Engineer: What surface does this minibinder cover on its target, the DUF3322 domain-containing protein from Cyanobacteriota?

The target sequence is: MIVTVRDPKILKSLEPEKVRTYLQMHHWQEQRQIEDKAAIWTRKNETGQEFEILLPLKSEFLDFPRRMAEVLQTLEEASQTSQLEILGDLFTSASNVTIQGIVTNLQEGATTVQVTLMGVIVDKLRRILLELDEPVYELAVKAYQARIPVLCQGDLVKQSRSFILHNPHNFTLDLEAWNS

The starting binder is: QKLILYLYNGKELKKYKVKMKERFSGGKRTFTFNIFLYPDSEVDDSDVIQAMAYSFLFLIYQGNLKGIDPDDVEVKFSFDGNILIIEFIIPEN

Here is the predicted structure of the unmutated complex.
């Protein structure tokens, strides 16, 4: 069974320049552009089979999510890397999301508390950094000590090997996911 | 170890039988979650991501990752028929 990326909000969030960089790093060659709307990229795999990608350049076009889904499908086929792994390499930001994680570090600053979560973002375990005020900090301390997972909403942005959750809100304990 | 996983799709809470195994081989510790899907179930990217996240949290709850830097844990998924397989691989020093 193969997992296909279907969520149009995720697909629409893919930045053409990040995909372009990914293609360059994975030895694809840009052959031409079709006006300012799309770029044609090609590559041979290790068995000599040739693949072609039409990279959409304008996210405002109605077919942009569908074209990006086709890009991911062709990348999976050409490299035998799952679409989720490829999405994980391309994913950089998402607005107004809920994240789930375990508190792994608490560090008090002068005016706020820095909280480090560990959770799954797409296909990998990631550090997620956020800053909390009192009294929400007390919930994070409780979660840390009791090893209770948390949920938090905000704007997620990748920075180096970690993520930052901006405008954190609705920080709560996530008490029920497993039953044995 | 036998478990039940609950996934919420926004309308209905679905449950799946899960078997978890721990093995040691080649200086690595691997935790494998076999999630038994129904034959006609559809599984998308959101379901796989949730399954990974909750499986990771289960390892934390059980203390299986005590003393382990989460950054050193590799996670992988695959399918074997109607079984979603999630592996957490911990390299040992």
């Amino acid at each position: 069974m193969i997992v296909t990326v279907r969520d149009p909000k995720i697909l629409k969030s893919l930045e053409p320049e990040k995909v372009r960089t990914y293609l360059q790093m994975h030895h694809w060659q840009e052959q031409r552009q079709i006006e300012d709307k799309a770029a044609i990229w090609t590559r041979k795999n290790e068995t000599g089979q040739e693949f072609e990608i039409l990279l959409p350049l304008k996210s405002e076009f109605l077919d942009f999510p569908r074209r990006m889904a086709e890009v991911l499908q062709t990348l999976e086929e050409a490299s035998q890397t799952s679409q989720l792994e490829i999405l994980g390499d391309l994913f950089t930001s998402a607005s107004n999301v809920t994240i789930q994680g375990i508190v792994t570090n608490l560090q008090e600053g002068a005016t706020t508390v820095q909280v480090t979560l560990m959770g799954v973002i797409v296909d990998k375990l990631r550090r997620i950094l956020l800053e909390l005020d009192e009294p929400v900090y007390e919930l994070a301390v409780k979660a840390y000590q009791a090893r209770i997972p948390v949920l938090c909403q905000g704007d997620l942005v990748k920075q180096s090997r970690s993520f930052i959750l901006h405008n954190p809100h609705n920080f709560t304990l996530d008490l029920e996911a497993w039953n044995s | 170890q036998k478990l039940i996983l609950y996934l919420y799709n926004g309308k209905e809470l679905k449950k799946y039988k899960v078997k978890m195994k721990e093995r040691f081989s080649g200086g690595k510790r691997t935790f494998t979650f076999n999630i038994f899907l129904y034959p006609d179930s559809e599984v998308d990217d959101s379901d796989v991501i949730q399954a990974m996240a909750y499986s990771f949290l289960f390892l934390i709850y059980q203390g299986n990752l005590k003393g382990i830097d989460p950054d050193d844990v590799e996670v992988k998924f695959s399918f074997d028929g109607n079984i979603l397989i999630i592996e957490f691989i911990i390299p040992e020093n």

Analyst: The site spans several strands, nearby loops and helices, and both ends of the target chain. Every structure and binding outcome here is computed, with no measured affinity behind it.

Engineer: Round 1 puts F33T in the binder's third strand and S55W in its helix. What happens?

Analyst: The starting design has no reliable placement on the target, so the old contacts are unknown. The variant is predicted to bind more weakly. It cannot be placed either, leaving the loss unexplained.

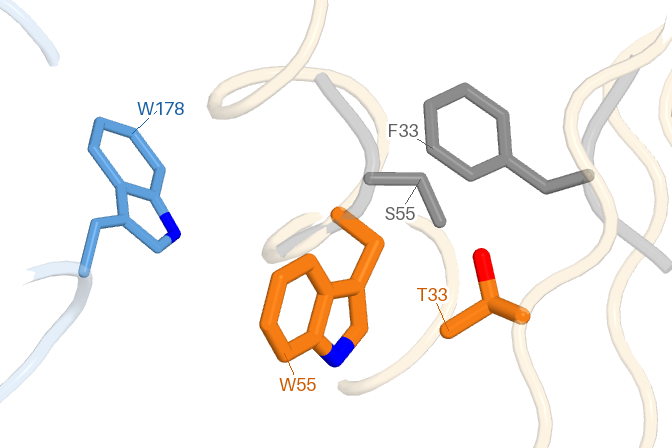
F33T and S55W with target W178; close-ups show old side chains in gray, new ones in orange and target residues in blue. Here and below, any dashes link polar atoms that lie close in one sampled model; only those that persist from model to model count as bonds in the text.

Engineer: What about F77M, in the fourth strand, in round 2?

Analyst: Again the prediction is weaker binding than the start. Neither design settles into a position that could show why.

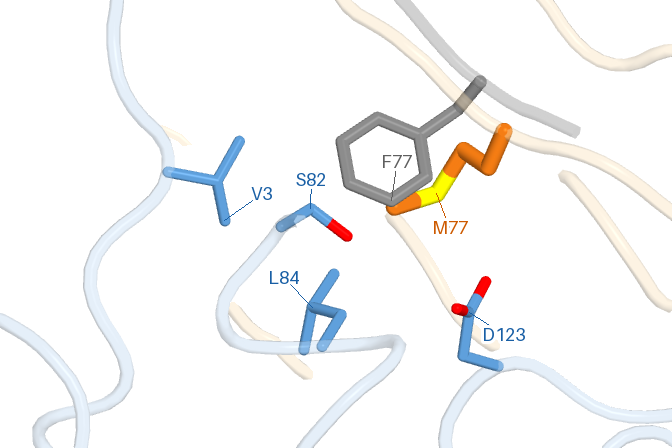
F77M with target V3, S82, L84 and D123.

Engineer: And round 3, pairing I49A in the helix with F77V?

Analyst: This pair is also predicted to bind more weakly. Both mutations remove hydrophobic bulk, but there are no dependable contacts to interpret.

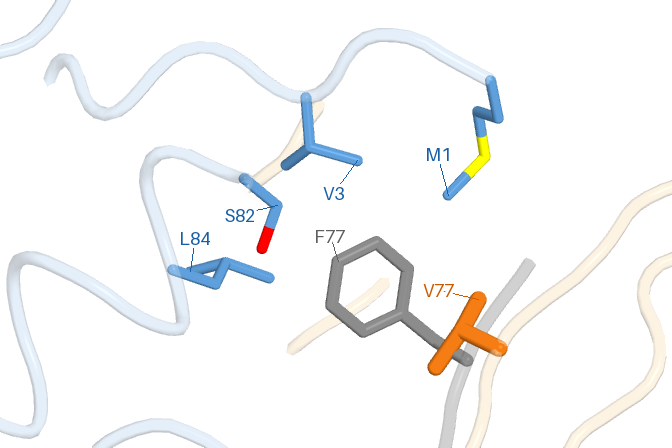
F77V with target M1, V3, S82 and L84.

Engineer: Round 4 tries L5I in the first strand.

Analyst: Predicted binding is essentially unchanged, and I5 makes no lasting contact with the target. The start remains the best design so far.

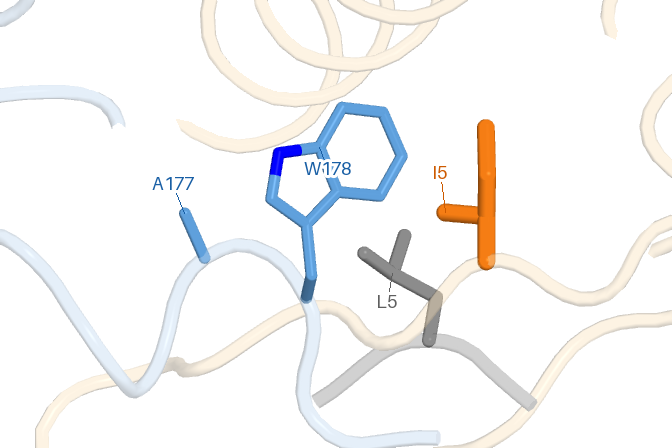
L5I with target A177 and W178.

Engineer: How does A53F, in the helix, fare in round 5?

Analyst: It is predicted to bind far more tightly and becomes the best design so far. The binder now has a defined position, with F53 against target Q100, G101, G119 and P149. Glycines lack side chains, so they probably leave a shallow hollow that a flat ring can cover and alanine cannot.

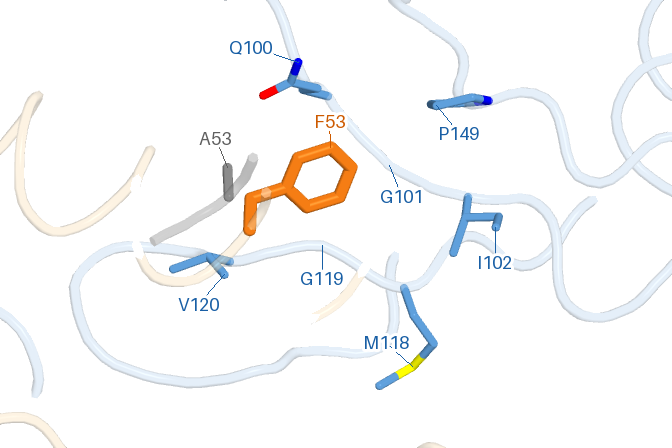
A53F with target Q100, G101, G119 and P149.

Engineer: Round 6 combines D45V, early in the helix, with F77G.

Analyst: D45 only grazes target V3, T4, V5, R6 and L84, while F77 rests on L84. Predicted binding holds level, and neither mutation is kept. V45 meets target V3, V5, L84 and L87 and forms a backbone hydrogen bond with T4, while G77 loses contact. Binder E42 gains a salt bridge to target R6, and binder V43 and D44 hydrogen bond to the target backbone. Gains around position 45 may offset the lost ring.

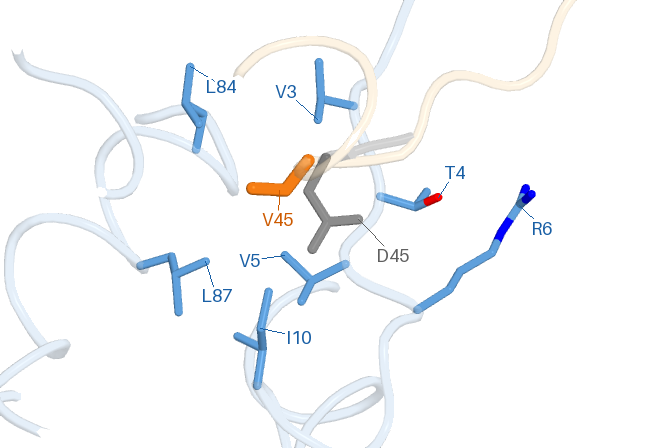
D45V with target V3, T4, V5, R6, L84 and L87.

Engineer: What does F53V do in round 7?

Analyst: F53 covers the patch around target G101 and G119. With valine, the design is predicted to bind far more weakly and loses its defined position. A short, branched side chain probably cannot span that patch.

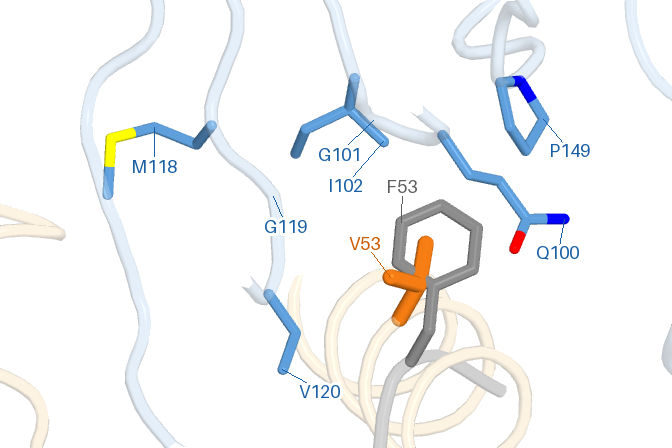
F53V with target Q100, G101, G119 and P149.

Engineer: Round 8 brings Q62N in the helix and N64V in a loop.

Analyst: Neither original residue touches the target consistently. Binding is predicted to stay about the same, so the pair is left behind. The replacements make no stable contact either, which likely explains the indifference.

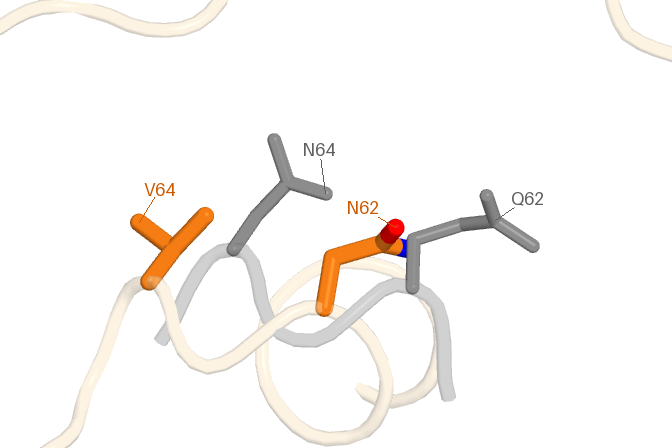
Q62N and N64V, with no target residue close enough to draw.

Engineer: And V73E in a loop, with F79I in the fourth strand, in round 9?

Analyst: V73 leans on target L125, and F79 on target M1 and V3. Much weaker binding is predicted, with no reliable placement. A charge beside leucine is plausibly costly, though the two mutations are not separated.

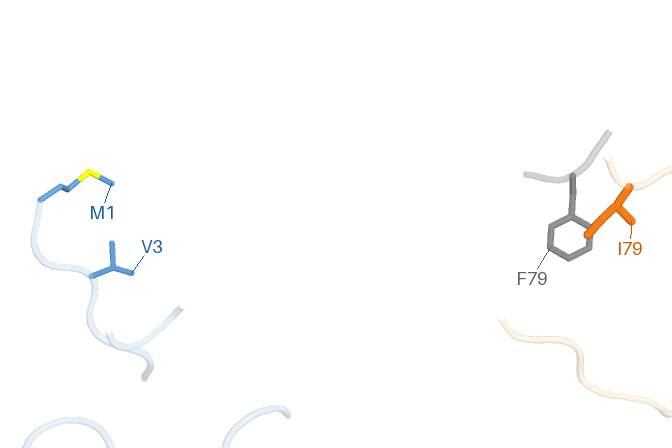
F79I with target M1 and V3.

Engineer: Round 10 tries D45G alone.

Analyst: D45 still just brushes the target's N-terminal stretch and L84. The glycine variant is predicted to bind more tightly and is carried forward. G45 makes a backbone hydrogen bond with target T4, and binder Y61 gains contact with target W178. Removing a charge from largely hydrophobic surroundings may let the backbones approach, which also fits the bond V45 makes.

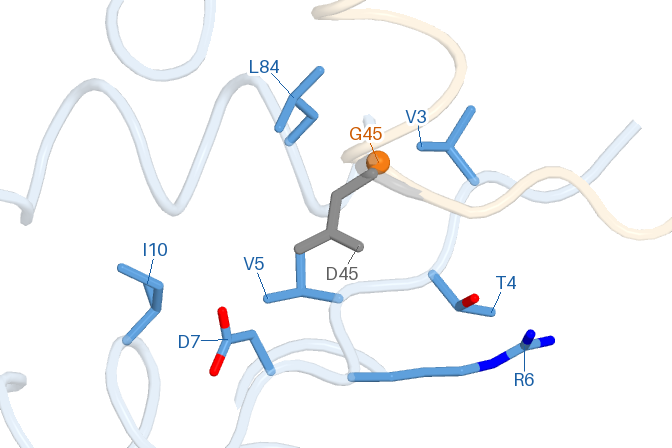
D45G with target V3, T4, V5, R6 and L84.

Engineer: What follows from V43W and G45L in round 11?

Analyst: Loop residue V43 touches target M1, and both V43 and G45 bond to the backbone of target T4. The pair is predicted to bind far more weakly. W43 still touches M1 and L45 reaches target L84 and V122, but both backbone bonds vanish. Binder V48, I49 and Q50 also lose contacts with target V3, L84 and Q100, respectively. The combined bulk probably pries the chains apart.

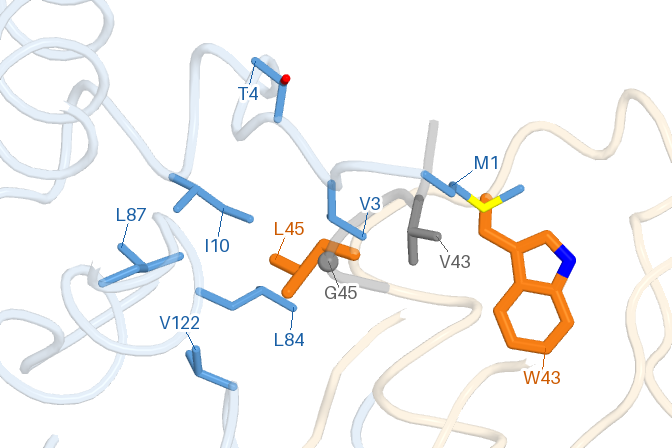
V43W and G45L with target M1, T4, L84 and V122.

Engineer: Round 12 makes F53N.

Analyst: The ring lies across target Q100, G101, G119 and P149. Its replacement is predicted to bind more weakly, so F53 stays. N53 touches target Q100, G119 and V120 and hydrogen bonds to the V120 backbone. Binder L3 and I4 gain contacts with target W178 and N179, while Q50 and Y61 lose their links to target Q100 and W178. The new interactions apparently cannot replace the ring's broad coverage.

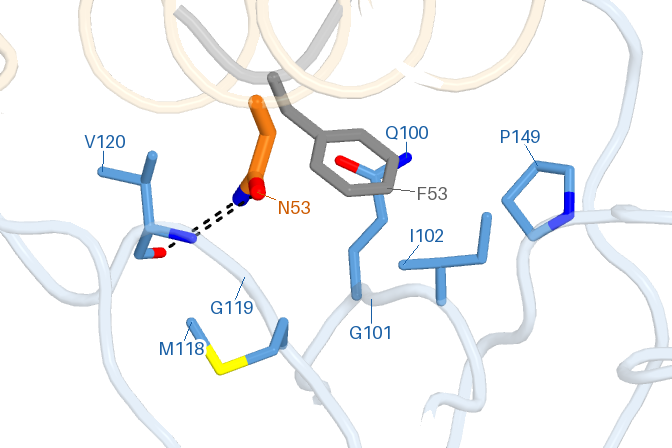
F53N with target Q100, G101, G119, V120 and P149.

Engineer: How about V48Y in the helix and D71W in a loop, in round 13?

Analyst: V48 nestles against target V3 and L84, and D71 forms a salt bridge with target R127. The prediction is far weaker binding, and the binder's position becomes uncertain. Crowding at 48, the lost charge at 71, or both could be responsible.

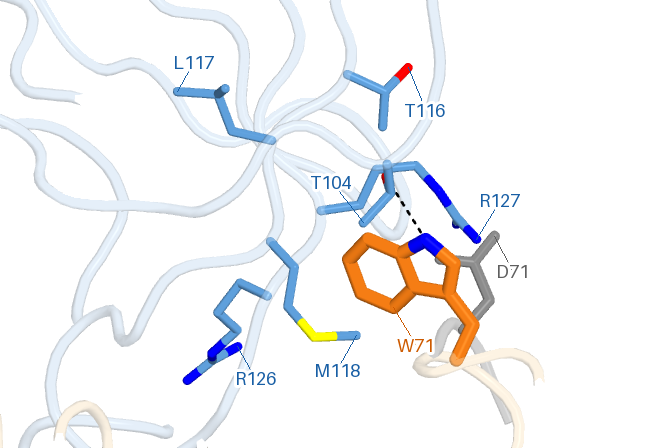
D71W with target T104, M118, R126 and R127.

Engineer: Round 14 makes the single mutation V48E.

Analyst: That replaces the same valine beside target V3 and L84. This design is predicted to bind far more weakly and has no settled position. Burying a carboxylate against two hydrophobic side chains is the likely penalty.

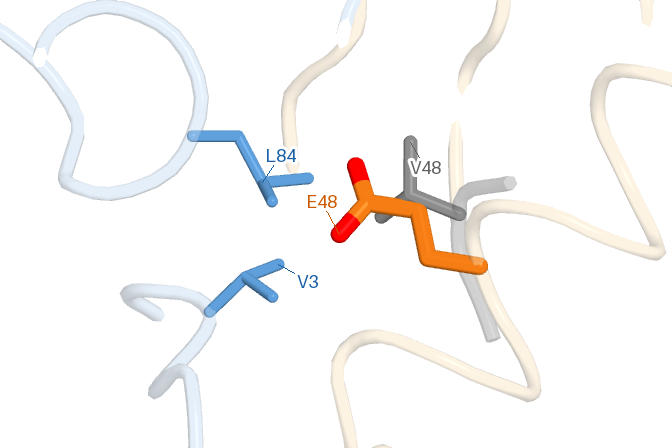
V48E with target V3 and L84.

Engineer: What does F77V do by itself in round 15?

Analyst: In the best design so far, F77 contacts target L84 and E85. Weaker binding is predicted. V77 has no consistent partner, and binder V75 loses target K124, although binder D69 gains a salt bridge with target R127. Valine seems too short here, and the earlier methionine result suggests that ring shape matters too.

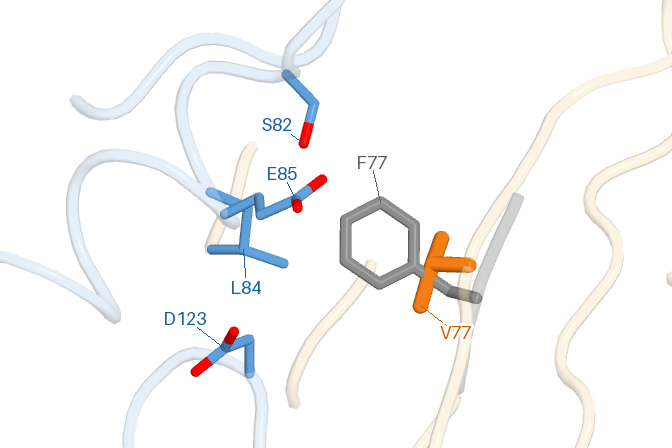
F77V with target S82, L84, E85 and D123.

Engineer: And F79V in round 16?

Analyst: F79 lies against target M1 and V3. Predicted binding is about equal, and F79 is retained. V79 keeps only M1, but binder V43 picks up target V3, perhaps compensating.

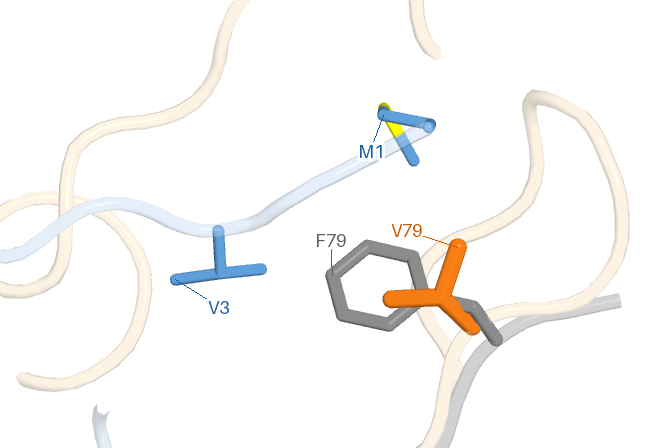
F79V with target M1 and V3.

Engineer: Round 17 puts N82D in a loop.

Analyst: N82 only skims target M1. There is no clear change in predicted binding, so the mutation is dropped. D82 is just as peripheral. Binder Q50 loses its hydrogen bond to target Q100, which suggests that bond is dispensable.

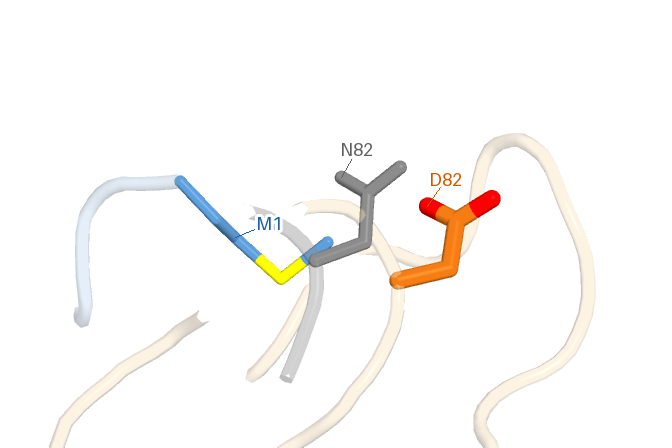
N82D with target M1.

Engineer: Round 18 pairs I60F in the helix with V75I in the fourth strand.

Analyst: I60 touches target I102, and V75 touches target K124. Together the mutations are predicted to make the design bind more tightly, and both are kept. F60 retains I102 and adds a backbone hydrogen bond to target R147, while I75 reaches both K124 and L125. Binder F56 and Y61 gain target I102, and Y6 gains target S180, though binder I49, F53 and F77 lose target V120, P149 and E85, respectively. Larger hydrophobic side chains may fill the interface better, but neither mutation can take the credit alone.

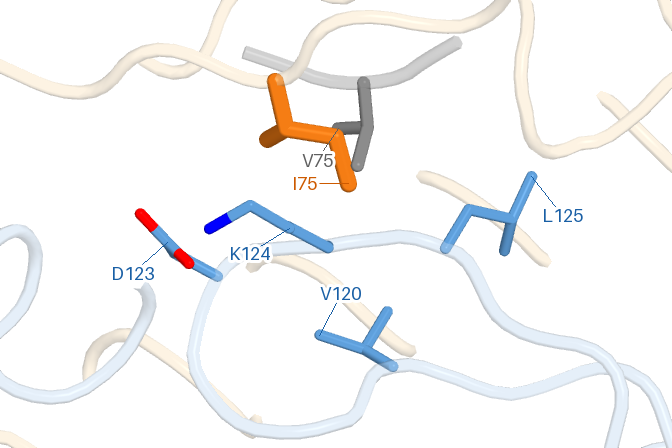
V75I with target V120, D123, K124 and L125.

Engineer: Which design comes out best overall?

Analyst: The one carrying D45G, A53F, I60F and V75I, which is predicted to bind far more tightly than the start, with a confidently modelled interface.

Its sequence is: QKLILYLYNGKELKKYKVKMKERFSGGKRTFTFNIFLYPDSEVDGSDVIQAMFYSFLFLFYQGNLKGIDPDDVEIKFSFDGNILIIEFIIPEN

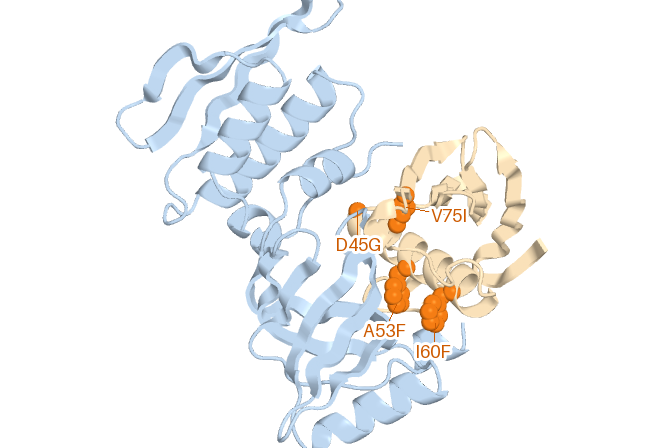
The whole final complex, with the target pale blue, the binder pale orange and side chains that differ from the start as orange spheres.

Engineer: So what does this target want from a binder?

Analyst: The predictions favor a largely hydrophobic helix face, above all an aromatic ring at binder position 53 over target G101 and G119. They favor a compact hydrophobic residue at 48 and phenylalanine at 77, both against target V3 and L84, and glycine at 45 beside the target's N-terminal backbone. Binder F60 and I75 are favored as a pair, meeting target I102 and L125. Around this core, binder D44 and D69 form modelled salt bridges with target R6 and R127, though neither is tested by mutation.

The predictions tolerate the changes tried at binder positions 62, 64 and 82, and valine at 79. They disfavor small or polar residues at 53, a negative charge at 48, and bulk at 43 and 45 together. V73E with F79I, and V48Y with D71W, are also combinations to avoid.